# Shaping a nanobody against an antibiotic biosynthesis monooxygenase

An arginine stands out from a helix of the target, an antibiotic biosynthesis monooxygenase from Actinomycetes, offering a binder both a positive charge and a long side chain to lie against. The structures and outcomes here are all computed, so every statement about binding is a prediction from a modeled interface.

Target sequence (possibly one domain of the protein): MDSYVLVVADVSCDPKDVDAFGRVMREFAAACREEPGCLSYEIFRSEDVPERFVFLEKYVDSAAFAAHRACDHYRDIGLARLLPLITAHDVRMYDRPREVPPE

Starting nanobody: QVQLQESGGGLVQAGGSLRLSCAASGNVVEFIFNGWYRQAPGKEREFVAGIRVSSPFYADSVKGRFTISRDNAKNTVYLQMNSLKPEDTAVYYCAAVDGADGPDYWGQGTQVTVSS

Predicted complex (target, then binder):
Amino acid sequence: MDSYVLVVADVSCDPKDVDAFGRVMREFAAACREEPGCLSYEIFRSEDVPERFVFLEKYVDSAAFAAHRACDHYRDIGLARLLPLITAHDVRMYDRPREVPPE
Amino acid sequence: QVQLQESGGGLVQAGGSLRLSCAASGNVVEFIFNGWYRQAPGKEREFVAGIRVSSPFYADSVKGRFTISRDNAKNTVYLQMNSLKPEDTAVYYCAAVDGADGPDYWGQGTQVTVSS
């Protein structure tokens, strides 16, 4: 269970759109969690910048992440409904990250 | 690293047609998604049309009137807009998503004005 794909998506919307973004974002997350290859999908909101969010996503492998992007909800919610609300988007992906042991 | 430039906007009468182009330049890679979005004054930016791999999809408000296509040899995406209505008046933006680890790319926008 040490092998997975970690996705960290740093996403912002226009301040006026935070409520709409939250509604669409929750719908998207619920669909993503139903994917067989999605291990977790967690959303965090910045305390200092209310329109800034971080998505922490884990997929069993790179094929599972490819399947995620091929899903109908990725097209219909992600590309069609979330992306138009996004003003800044920085996505980093890590294949097989390793935990650094404590000393 | 990738730049998107829209062209083809302008003023047109209701019922008329326009074709928008979105040319990609720079260190262009294969995109997983190309799309068109629009924003009318005082409204949210909204999805218009997209193409994922080779599969086009459309907002309900433009189905049957607009057609998206991609010419990979020219690194250009087109939006053919037919039967234009005044409610299609907006700034149209093209966008692309690089599937590896890249950020989203946006064009600067092109104005489309449809007069009655």

Residues are numbered sequentially along each chain, not by an antibody scheme. Mutations are always in the binder, and each design is built on and compared with the best design so far.

At the start, the binder's I32 and G99 meet that arginine, target R69, while binder R52 and F57 lie against target R75. The binder's F33, Y37, R45, F47 and W106 cover a nonpolar helical patch made of target L79, A80, L83 and P84. Binder D104 hydrogen-bonds to target H89, on a strand.

## The helical arginine and the nearby strand

Design 1. What does I32->E do in CDR1?

Result: The design ranks better. Isoleucine only rests against target R69, whereas glutamate keeps that contact and adds a salt bridge, the likely source of the gain. Binder A100 also settles against R69, and binder W106 against target P84. E32 is carried forward.

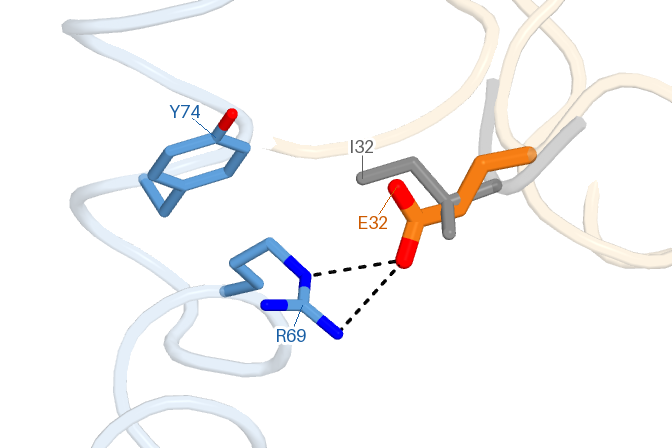
I32->E beside target R69 and Y74, with the old side chain in gray, the new one in orange and target residues in blue. Only one of the repeated predictions is pictured each time, with dashes for its possible hydrogen bonds; a bond that most other predictions lack is treated as absent in the text.

Design 2. How does D101->T fare in CDR3?

Result: Predicted affinity is higher. Aspartate only grazes V91 and M93 on the target's strand, while threonine sits against both. An uncharged side chain with a methyl group probably suits these nonpolar neighbors better. Binder V97 also picks up target L83. T101 joins E32 in the best design so far.

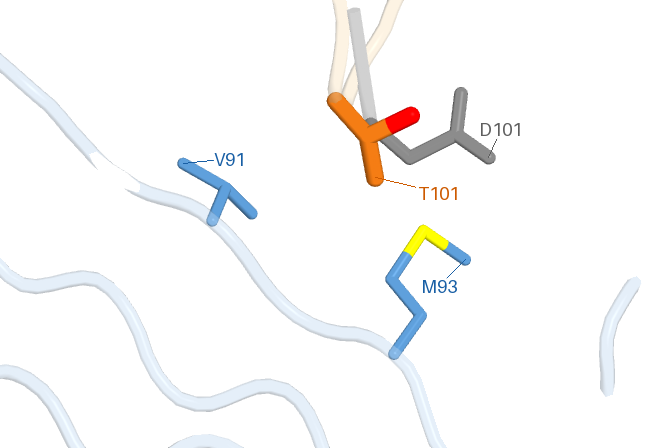
D101->T with target V91 and M93.

## CDR2 and the middle of CDR3

Design 3. What happens with R52->L + A100->D + G102->L?

Result: The combination ranks worse and is set aside. In CDR2, L52 lies against target R75 and L79 but gives up arginine's hydrogen bonds to the backbone of target R69 and A70. In CDR3, D100 leaves target F65 and R69, and L102 trades a backbone hydrogen bond to target H89 for contact with target V91. Contacts with target L83, P84 and M93 are lost elsewhere too. This design alone cannot assign the blame.

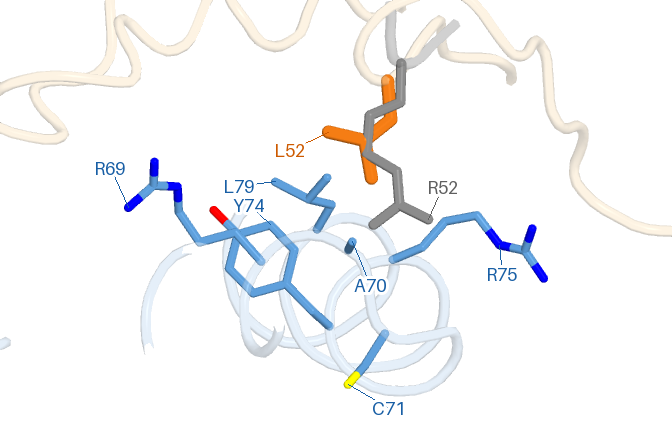
R52->L with target R69, A70, R75 and L79.

Design 4. What about G102->L by itself?

Result: Predicted affinity is lower. Leucine reaches target F65 and V91, and the backbone hydrogen bond to target H89 passes from binder position 102 to D104. Meanwhile binder A100 comes away from target F65 and R69, and binder V97 from target L83. The new contacts seem to shift the loop, at a cost that nothing here offsets. G102 stays.

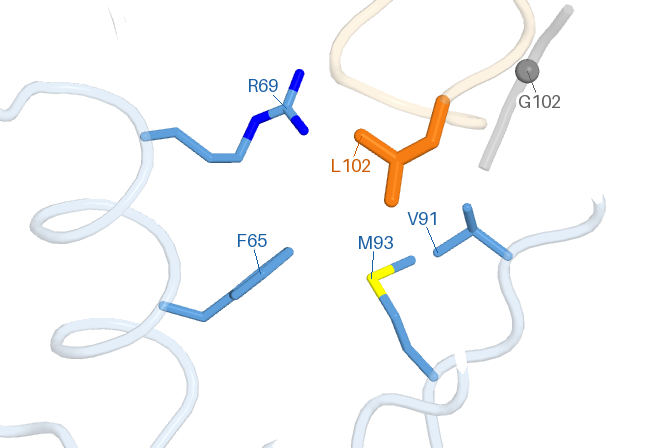
G102->L with target F65, R69, V91 and M93.

Design 5. And A100->D by itself?

Result: This also ranks worse. Aspartate keeps alanine's contacts with target F65 and R69, adds target M93 and even forms a salt bridge with R69, so the contacts do not explain the drop. Shedding water from a short, charged side chain among nonpolar neighbors may cost more than the bridge returns. A100 stays.

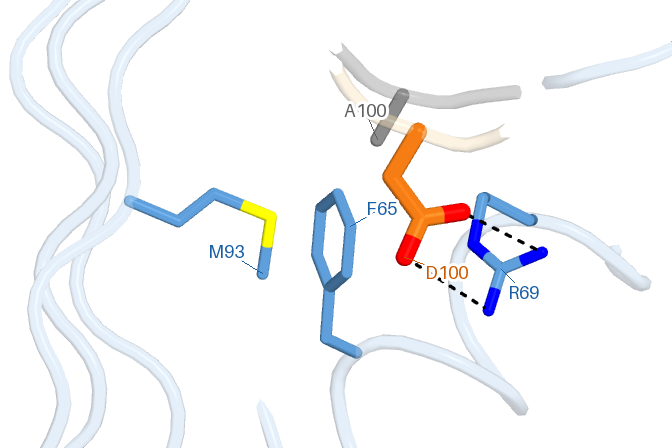
A100->D with target F65, R69 and M93.

## The leucine patch and the edge of CDR2

Design 6. Does F33->Y make a difference in CDR1?

Result: The ranking is about the same. Either ring lies against target L79 and L83, and tyrosine's hydroxyl finds no partner on the target. The best design so far keeps F33.

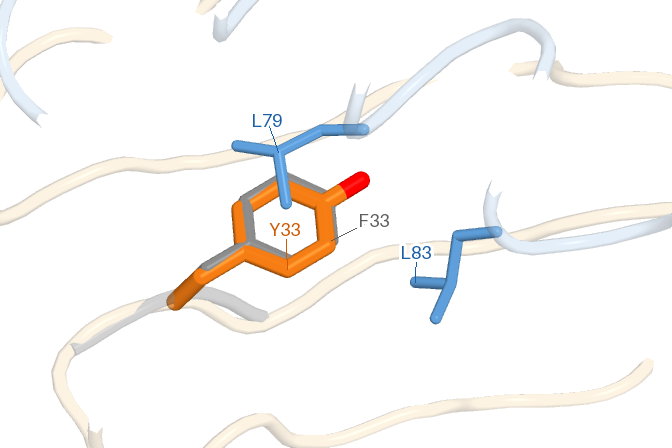
F33->Y with target L79 and L83.

Design 7. What does V53->L do in CDR2?

Result: Predicted affinity hardly moves. Neither side chain stays in contact with the target, so the extra carbon presumably has nothing to act on. V53 remains.

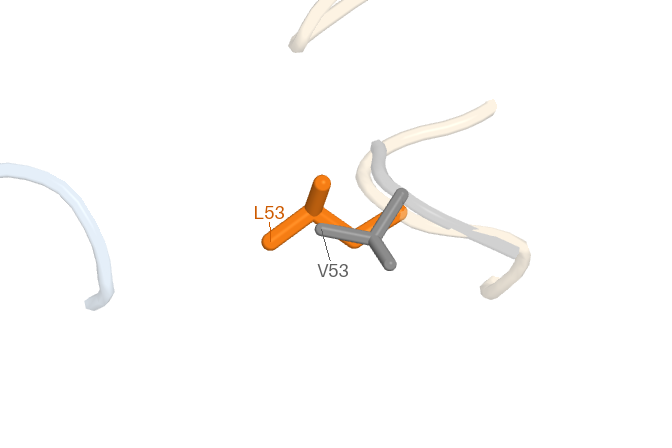
V53->L, with no target residue near enough to be drawn.

## The loops flanking the arginine's helix

Design 8. How does R52->K + G99->S + A100->P compare?

Result: It ranks about level and is not adopted. K52 keeps the hydrogen bond to the backbone of target R69, loses the one to target A70, and lies along target Y74, R75 and L79. S99 drops glycine's backbone hydrogen bond to R69, while P100 covers target F65 and R69 as alanine does. Binder D104 loses its bond to target H89. These changes may offset one another, or each may matter little.

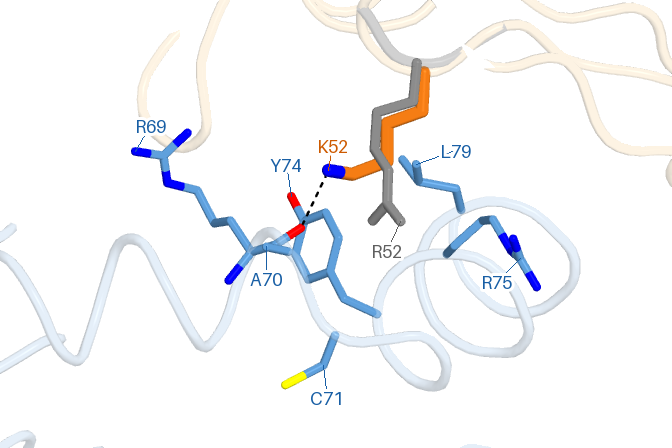
R52->K with target R69, A70, Y74, R75 and L79.

Design 9. What comes of R52->H + G99->S + A100->E?

Result: Again there is no real change, and nothing is carried forward. H52 hydrogen-bonds to the backbone of target R69 and touches target A70, R75 and L79. Being mostly neutral, histidine avoids setting a positive charge beside R75. S99 only brushes R69, and E100 keeps target F65 but comes near the like-charged target E57. A benefit at one position could be hiding a cost at another.

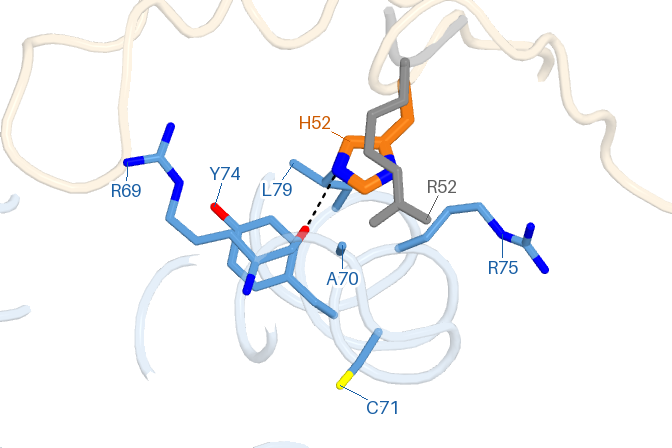
R52->H with target R69, A70, R75 and L79.

Design 10. What is the effect of G102->E?

Result: Predicted affinity holds steady. Glutamate preserves the backbone hydrogen bond to target H89 and adds no contact of its own, while binder V97 slips off target L83. Position 102 can evidently accept a side chain, but the best design so far retains glycine.

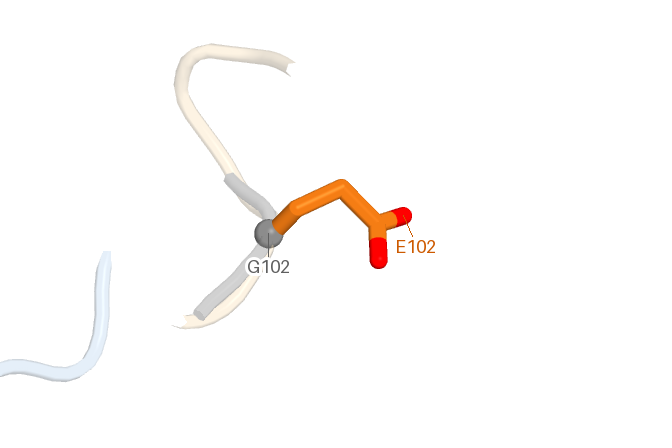
G102->E, with no target residue near enough to be drawn.

Design 11. How does A100->G turn out?

Result: The design ranks much as before. Without alanine's methyl group, the residue only skims target F65, R69 and V91, and binder V97 again leaves target L83. Neither loss appears to matter much. A100 is retained.

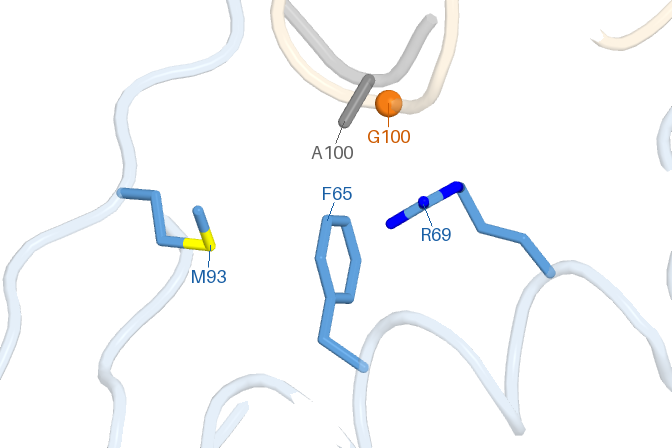
A100->G with target F65, R69 and M93.

Design 12. What does G99->N do?

Result: Predicted affinity is essentially unchanged. Asparagine loses glycine's backbone hydrogen bond to target R69 and makes only glancing contact. Together with the serine designs, this suggests that the bond is dispensable. G99 stays.

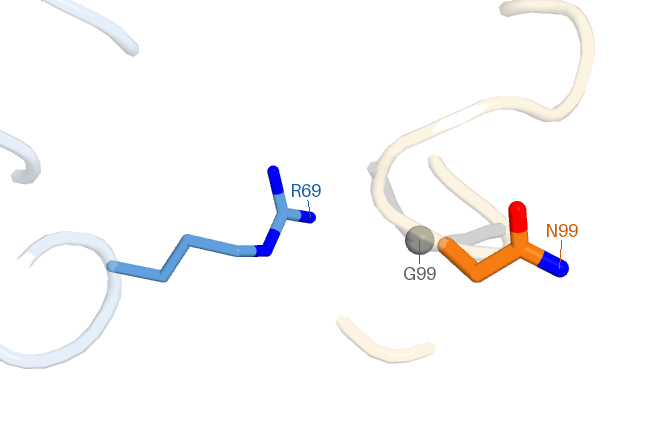
G99->N with target R69.

Design 13. Where does R52->L stand on its own?

Result: It ranks about the same. Leucine gives up the hydrogen bonds to the backbone of target R69 and A70, but it lies against target Y74, R75 and L79 and removes the like charge beside R75. The trade seems even, which points to the CDR3 mutations as the likelier cause of the drop in design 3. R52 remains.

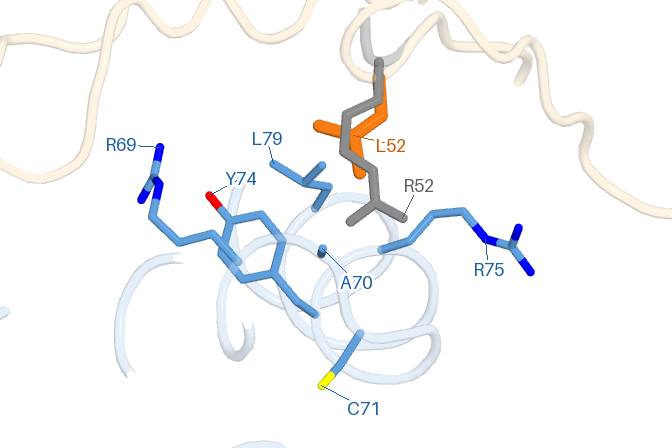
R52->L with target R69, A70, Y74, R75 and L79.

## CDR1 and the strand side of CDR3

Design 14. What follows from E32->K?

Result: Predicted affinity is far lower. The salt bridge with target R69 gives way to two positive charges side by side. Binder V97 and D104 also lose target L83, and binder W106 loses target P84. With glutamate ranking above isoleucine and lysine far below glutamate, charge is very likely what counts here. E32 stays.

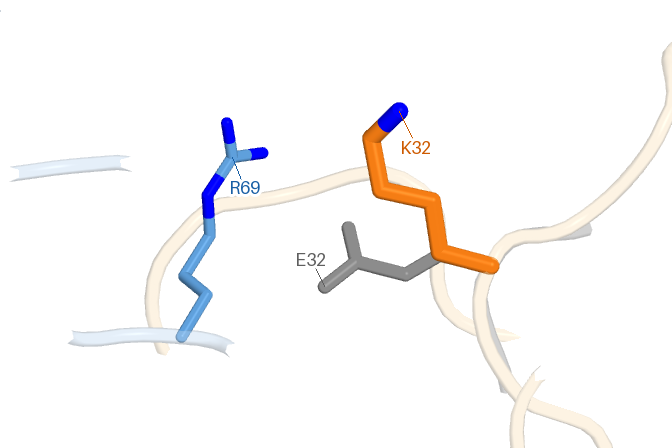
E32->K with target R69.

Design 15. How does E32->P + T101->S + P103->A fare?

Result: This set ranks worse and is dropped. P32 has no lasting contact with the target, so the salt bridge is gone. S101, lacking threonine's methyl group, only grazes target V91 and M93, and A103 loses proline's faint contact with target H89. Binder V97 and A100 lose their contacts as well. The result fits designs 1 and 2, though no single mutation can be blamed.

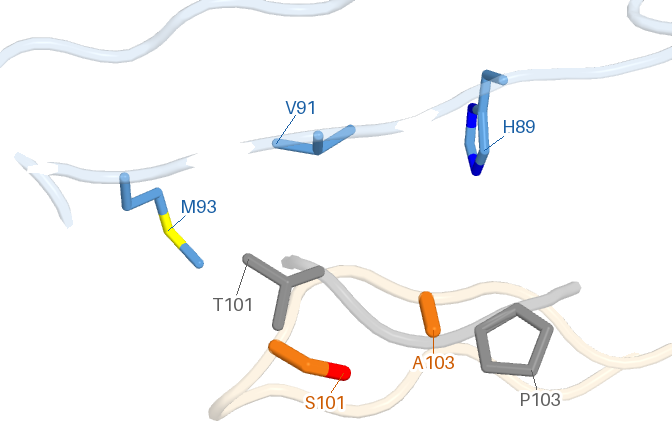
T101->S + P103->A with target H89, V91 and M93.

Design 16. What happens with G102->L + P103->E + D104->N?

Result: The ranking is about level, and the mutations are not kept. L102 loses the backbone hydrogen bond to target H89 and takes over target F65 and R69 from binder A100, while binder V97 leaves target L83. E103 makes no steady contact. N104 still touches L83 and hydrogen-bonds to H89, so that bond needs no charge. Since G102->L alone ranks worse, its neighbors seem to compensate, though the contacts do not show how.

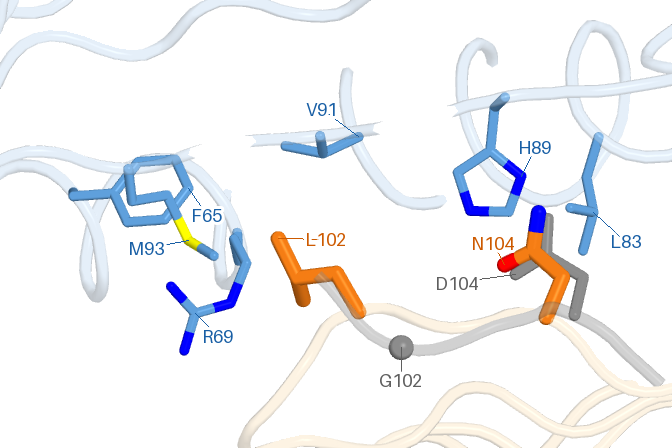
G102->L + D104->N with target F65, R69, L83 and H89.

Design 17. What does F33->Y + R52->H + G102->D give?

Result: Predicted affinity is higher, and all three mutations are kept. Y33 holds the same target leucines as phenylalanine. H52 retains the hydrogen bond to the backbone of target R69, loses the one to target A70, adds target L79 and relieves the like charge beside target R75. D102 gives up the backbone bond to target H89, while binder D98 gains one to R69. F33->Y is neutral alone, and the other two are never tested singly, so the credit belongs to the combination.

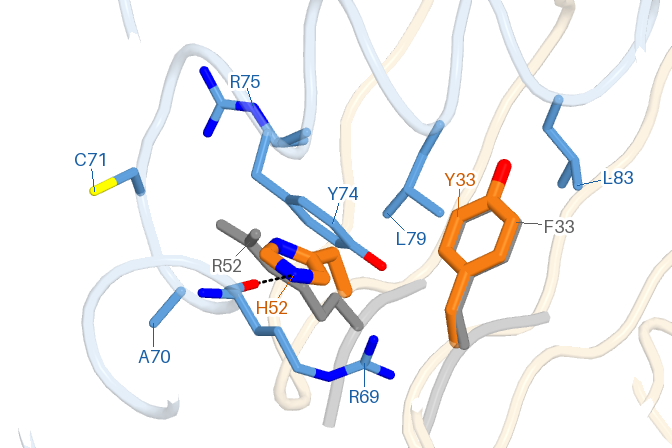
R52->H + F33->Y with target R69, A70, R75, L79 and L83.

## The whole interface

Design 17 is the best overall. It carries I32->E + F33->Y + R52->H + D101->T + G102->D, ranks far better than the starting nanobody and has a confidently predicted interface.

Final sequence: QVQLQESGGGLVQAGGSLRLSCAASGNVVEFEYNGWYRQAPGKEREFVAGIHVSSPFYADSVKGRFTISRDNAKNTVYLQMNSLKPEDTAVYYCAAVDGATDPDYWGQGTQVTVSS

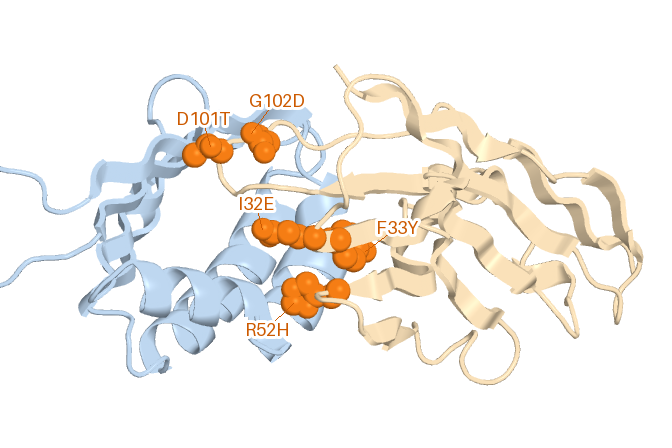
The final complex, with the target in pale blue, the binder in pale orange and the side chains that differ from the start as orange spheres.

## What this target wants from a binder

The predictions favor an acidic side chain at binder position 32, where glutamate pairs with target R69. At position 101 they favor a small, uncharged residue with some nonpolar surface, such as threonine, against target V91 and M93.

The target's L79, A80, L83 and P84 patch is covered by binder Y33, Y37, R45, F47, V97 and W106. Either phenylalanine or tyrosine serves at 33, and the other positions are untested. Binder position 104 hydrogen-bonds to target H89 as aspartate or asparagine. Position 52 is tolerant, with histidine in the best combination, and positions 53 and 99 seem to matter little.

The predictions argue most strongly against a positive charge at binder position 32. They also disfavor aspartate at 100 or 101, and leucine at 102 without accompanying changes in the loop. A salt bridge to target R69 is favored from position 32, but one from position 100 comes with lower predicted affinity, so a charge has to suit its whole neighborhood.